Shaping a minibinder against a Crp/Fnr family regulator

How does a small protein cover a water-repelling surface while also accommodating the charged and polar groups around it? That is the problem posed by this site on a Crp/Fnr family transcriptional regulator from Actinomycetes, where largely helical stretches of leucine, alanine and isoleucine are interspersed with arginine, lysine and glutamine. Every structure and outcome described here is computed, and none comes from a binding experiment.

The target sequence is: MSAELRLAIASAPMFDGLDSKHVDFLATQSRAIFLPAGQVLFRKGTPSTGFYMVRDGLVQLSVSNSEGVVKVVEIIRPGGAFGHAVMFVHEPYPVDATALVDAHLVFVPAAAVDRVLDEEPAMARIMLASMARRLQSKIQDIAMLSLQSATQRIVAYILGAVGAGTYSVGGGAGALENDAGPDAPSASIELPALKQVLASRLGMTPETFSRAMRALTDKGLIQADGAVVQIPDVAALDAYAQSVSIL

The starting binder, 70 residues long, is: MSPDERRLLYVAKVEILIYKYIIAEENLEDAEDPAAQQAEIDALLERLLRAGEEYERILEDIRRPTRKVF

The binder presents two helices. On the first, Leu8, Val11, Ala12 and Ile16 cover a nonpolar area that includes target Ala85, Phe88 and Leu128, while Glu29 and Asp30 pair with target Lys71. The second lies along the target helix running from Arg125 to Ser146. Each design below makes replacements in the template, meaning the best design so far, and is judged against it.

The first design combines Leu9Asp with Gly52Leu and is expected to reduce affinity. Binder Leu9 rests against target Phe88, whereas aspartate hardly reaches it and brings a charge near nonpolar groups. The new Leu52 meets target Gln136, Ile139 and Gln140, but binder Ile16 loses target Ala85 and Val89. The losses may outweigh the added packing, and the starting binder remains the template.

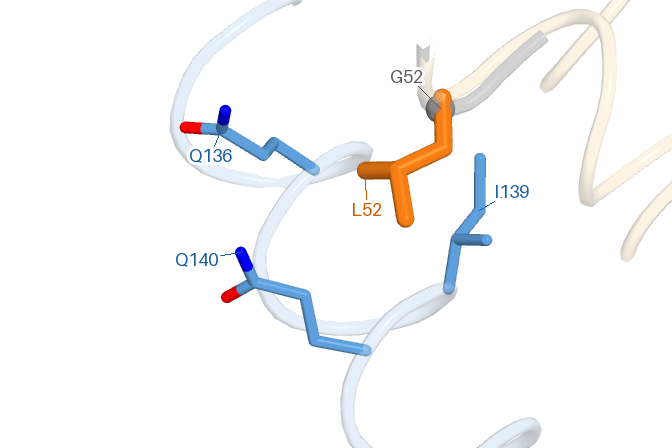
Gly52Leu is shown with the old residue in gray, the new side chain in orange and target Gln136, Ile139 and Gln140 in blue. In every panel, a dashed line is a polar contact in that particular model; the description keeps to bonds found in a majority of the models.

Ile18Val with Leu48Ile is expected to enhance affinity. Binder position 18 shifts from target Ile139 to Leu135 and Ile142, while Ile48 settles against the Ile139 that leucine only grazed. Binder Val14 also gains contact with target Leu135. The two branched side chains seem to share this nonpolar ridge more effectively, although neither can be credited alone. This design becomes the template.

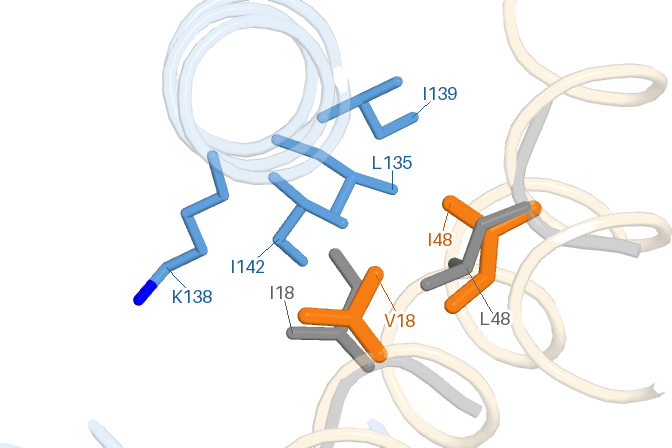
Ile18Val and Leu48Ile appear beside target Leu135, Lys138, Ile139 and Ile142.

Pairing Tyr19Gln with Glu26Leu leaves predicted affinity about the same. Binder Tyr19 lies against target Leu61 and Val73 and hydrogen bonds to Glu74, all of which glutamine gives up for a glancing contact with Pro94. Binder Leu26 keeps the backbone hydrogen bond to target Lys71 and adds contact with Val73. Either the effects cancel or both are small, and the template is unchanged.

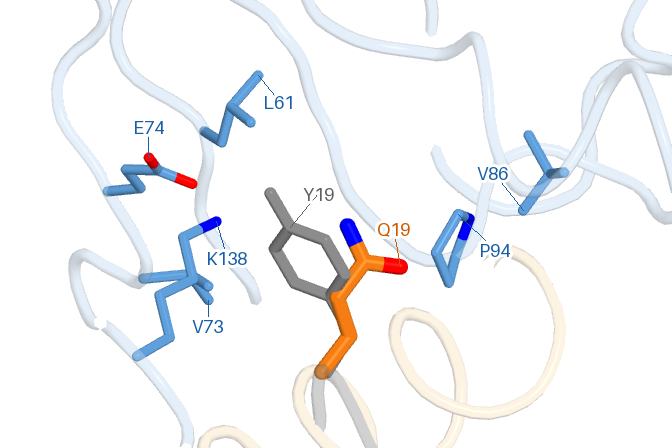
Tyr19Gln is drawn with target residues including Leu61, Val73, Glu74 and Pro94.

On the second helix, Leu45Met and Glu46Ala are expected to make little difference to affinity. Methionine extends the leucine's contact with target Ser146 to Ile142 and Ala143. Alanine removes a likely repulsion from target Glu207, but also a salt bridge to target Arg211, so removing this charge plausibly costs as well as saves. Neither replacement is kept.

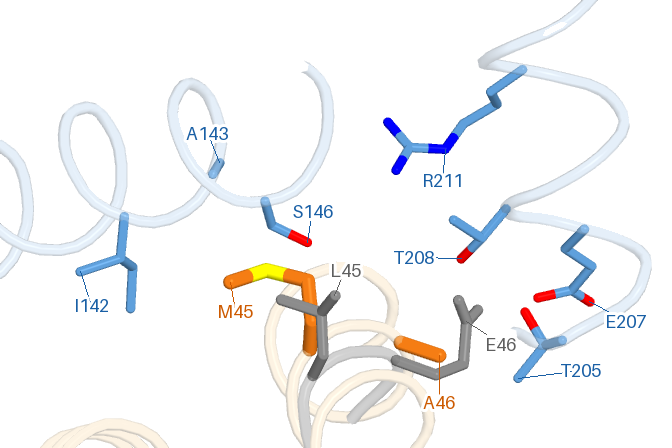
Leu45Met and Glu46Ala are shown near target Ile142, Ala143, Ser146, Glu207 and Arg211.

Leu8Tyr together with Ile62Trp is expected to reduce affinity sharply. Binder Leu8 nestles among target Phe88, Ala124, Met127, Leu128 and Met131. Tyrosine reaches target Leu117 but loses the alanine and both methionines. Trp62 retains target Leu128 and Ala129 and adds Ala132, while binder Asp4, Arg7 and Asp61 each lose a contact. This end of the interface may lack room for one or both rings, and the template stands.

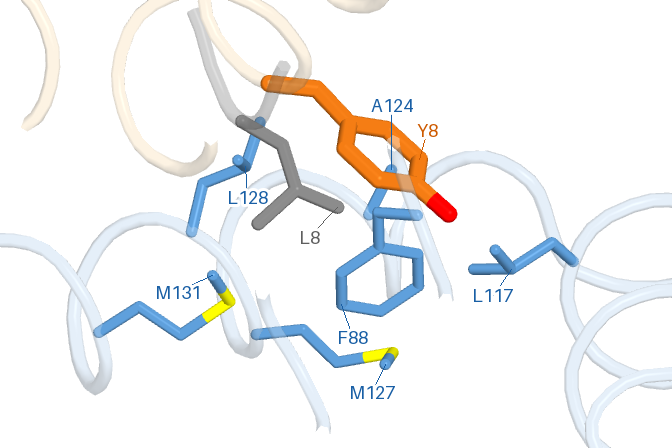
Leu8Tyr sits among target Phe88, Leu117, Ala124, Met127, Leu128 and Met131.

With Arg7His and Asp42Glu, modelled affinity holds roughly steady. Histidine preserves the contact with target Leu128 while removing the arginine's positive charge from beside target Arg125. Glutamate, longer than aspartate, turns a marginal approach into packing on target Met204 and Thr205, with a hydrogen bond to the latter's backbone. The contacts do not explain why these apparent gains bring no benefit, and the pair is set aside.

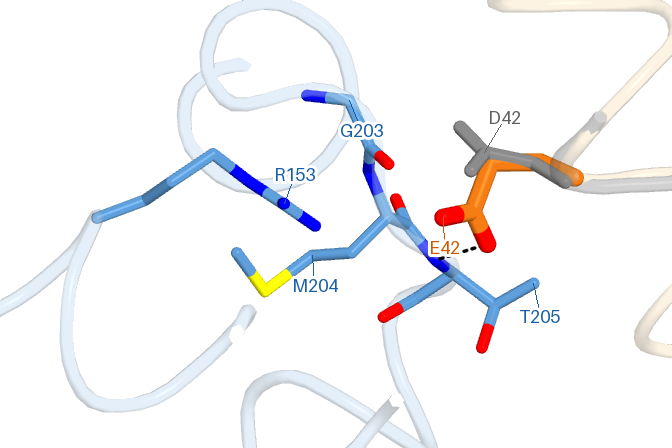
Asp42Glu is pictured with target Arg153, Gly203, Met204 and Thr205.

The design carrying Leu45Gln and Asp61Asn is predicted to bind about as well as the template. Glutamine touches target Ser146 as leucine does. Asparagine keeps the backbone hydrogen bond to target Arg125 and adds another hydrogen bond to that residue. Both seem to fill much the same roles as their predecessors, and neither is carried forward.

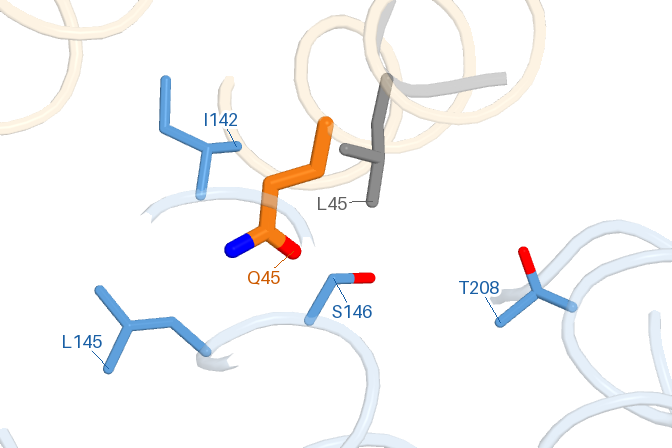
Leu45Gln appears alongside target Ile142, Leu145, Ser146 and Thr208.

Tyr19His and Tyr21Phe together are expected to reduce affinity. Histidine keeps the hydrogen bond to target Glu74 but loses Leu61 and Val73, while phenylalanine maintains the contact with target Ile142. Binder Glu26 also loses its backbone hydrogen bond to target Lys71. Lost packing at position 19 is an incomplete explanation, since the earlier glutamine design loses it without a net penalty. The template is retained.

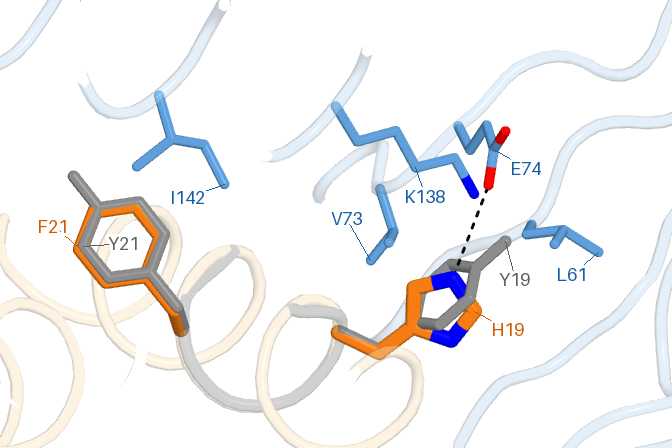
Tyr19His and Tyr21Phe are drawn with target Leu61, Val73, Glu74, Lys138 and Ile142.

For Lys13Leu with Val18Ile, the prediction is reduced affinity. Leucine contacts target Val89 just as lysine does. Restoring isoleucine at position 18 keeps target Ile142 but loses Leu135, and binder Val14 and Ile48 part from target Leu135 and Ile139, respectively. One extra methyl group may disturb the shared packing, though an effect of Leu13 cannot be excluded. Both replacements are dropped.

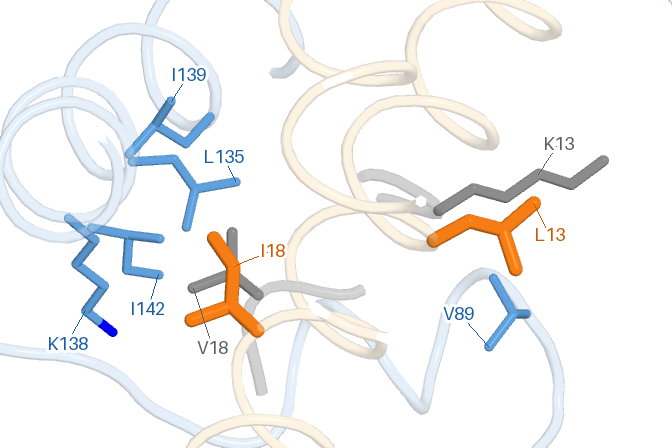
Val18Ile and Lys13Leu are shown with target Val89, Leu135, Ile139 and Ile142.

Combining Val18Tyr with Tyr19His is expected to reduce affinity. Tyr18 keeps the valine's contacts with target Leu135 and Ile142 and adds Lys138, while His19 again holds target Glu74 but loses Leu61 and Val73. Histidine now appears in two poorer designs, which casts suspicion on it without separating it from its partners. The template stays as it is.

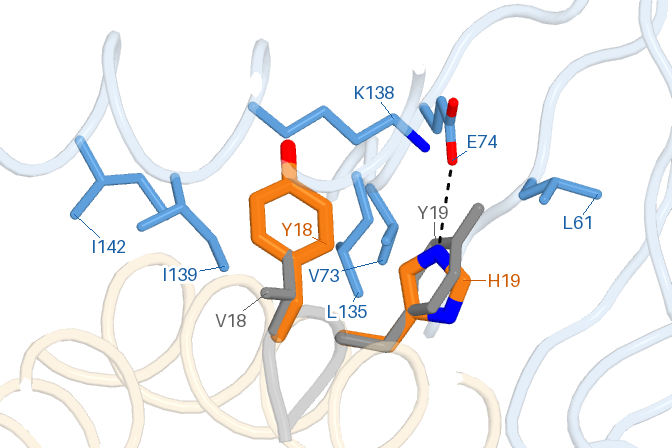
Val18Tyr and Tyr19His appear near target Leu61, Val73, Glu74, Leu135, Lys138 and Ile142.

Tyr19Gln with Tyr55Asn is expected to enhance affinity. Like the tyrosine before it, binder Asn55 lies against target Ala132 and Leu135 and hydrogen bonds to the Ala132 backbone, but it exchanges packing on target Gln136 for a hydrogen bond. Gln19 again trades the ring's contacts for a light touch on target Pro94. Binder Val11 gains target Leu135 and binder Leu59 gains target Arg133, while Val18 loses its packing. A smaller residue at position 55 may let its neighbors settle differently, although no design tests it alone. Both replacements enter the template.

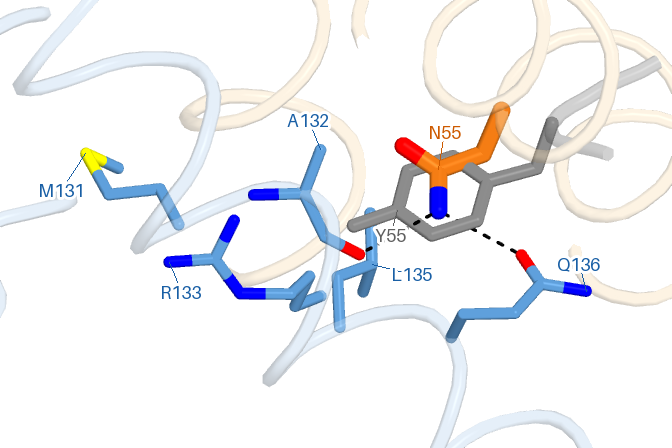
Tyr55Asn is pictured beside target Met131, Ala132, Arg133, Leu135 and Gln136.

Glu15Phe plus Ile62Phe produces no clear change in predicted affinity. Phe15 keeps target Ala85 and swaps a salt bridge with Lys138 for packing against Met131, Arg134, Leu135 and Lys138. Phe62 adds target Arg125 to the isoleucine's Leu128 and Ala129. The broader contact may merely repay the lost charge pair, and the design is not adopted.

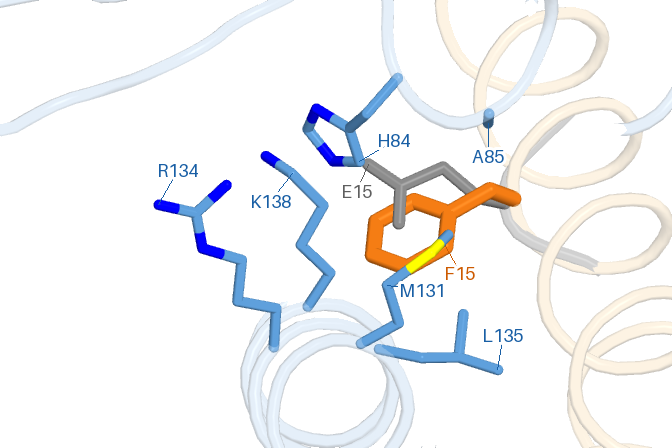
Glu15Phe is drawn among target His84, Ala85, Met131, Arg134, Leu135 and Lys138.

Asp42Leu and Ile48Leu are expected to leave affinity much as it is. Binder position 42 moves from target Thr205 to Gly203 and Met204, while leucine at position 48 only skims the target Ile139 that isoleucine rests on. A small gain may offset a small loss, and the template keeps Asp42 and Ile48.

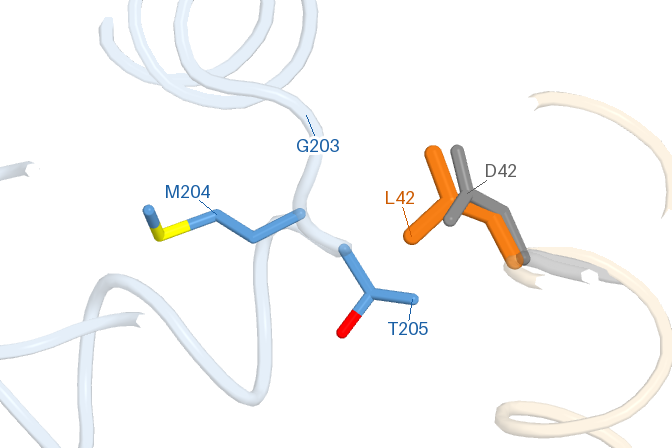
Asp42Leu appears next to target Gly203, Met204 and Thr205.

Introducing Glu46Ala and Asn55Leu has little effect on computed affinity. Alanine removes the negative charge near target Glu207 and makes no lasting contact. Leucine gives up both of the asparagine's hydrogen bonds and lies against target Leu135 and Gln136, while binder Glu15 and Val18 regain target Leu135. Nonpolar contact may be compensating for the polar bonds. Neither replacement is retained.

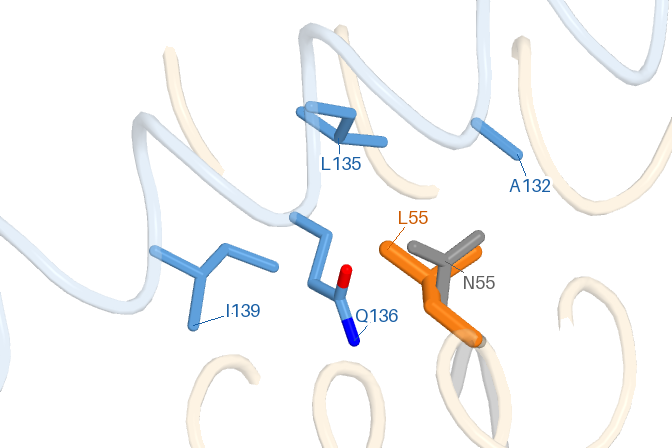
Asn55Leu is shown with target Ala132, Leu135, Gln136 and Ile139.

Ile22Thr with Asn55Leu is expected to match the template in affinity. Threonine, branched like isoleucine, preserves the contact with target Val73, and Leu55 again meets target Leu135 and Gln136 without hydrogen bonds. Seeing this outcome with two different partners suggests that the asparagine's bonds are dispensable. The template is unchanged.

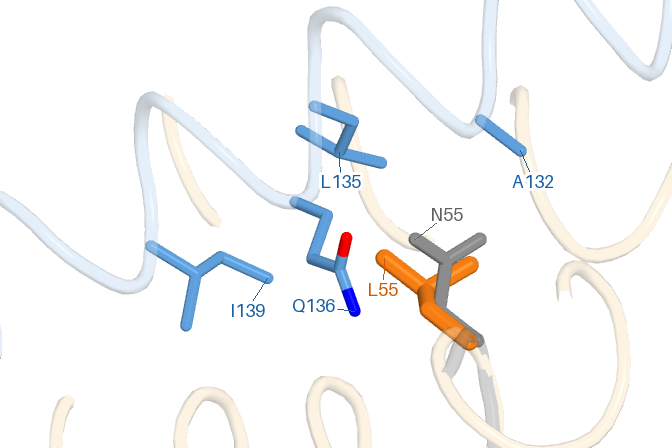
Asn55Leu in this design is drawn against target Ala132, Leu135, Gln136 and Ile139.

The best design overall carries Ile18Val, Tyr19Gln, Leu48Ile and Tyr55Asn. Together they are expected to enhance affinity greatly over the start, and the interface is modelled with confidence.

Its sequence is: MSPDERRLLYVAKVEILVQKYIIAEENLEDAEDPAAQQAEIDALLERILRAGEENERILEDIRRPTRKVF

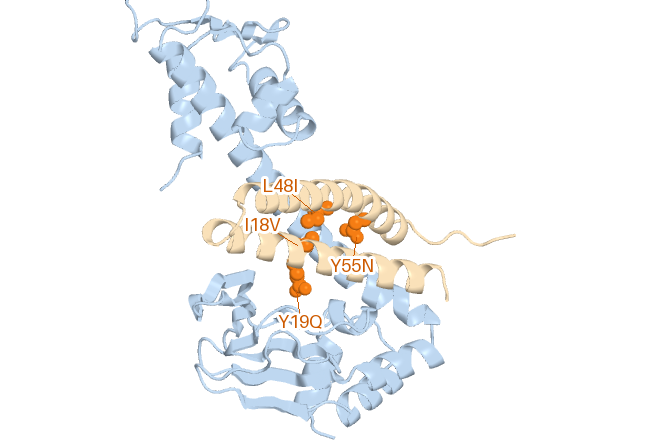
The final complex shows the target in pale blue, the binder in pale orange and the side chains from Ile18Val, Tyr19Gln, Leu48Ile and Tyr55Asn as orange spheres.

The predictions favor an aliphatic core, with binder Leu8, Val11, Val14, Ile58, Leu59 and Ile62 covering the target helix around Leu128, Ala132 and Leu135, and binder Ala12 and Ile16 covering the patch around target Ala85. Acidic residues flank it, as binder Asp4 and Asp61 pair with target Arg125, and binder Glu29 and Asp30 with target Lys71. Within the binder, the preferred combinations are branched Val18 with Ile48, and the amides Gln19 with Asn55, although leucine also appears acceptable at position 55. Positions 42, 45 and 46 accept varied chemistry with no evident gain.

The predictions disfavor large aromatics at binder positions 8 and 62 together most strongly. They also count against Asp9 with Leu52, and against the tested pairs that put histidine at position 19 or enlarge Val18. Across this site, they appear to reward side chains that fit alongside their neighbors more than those that simply touch more of the target.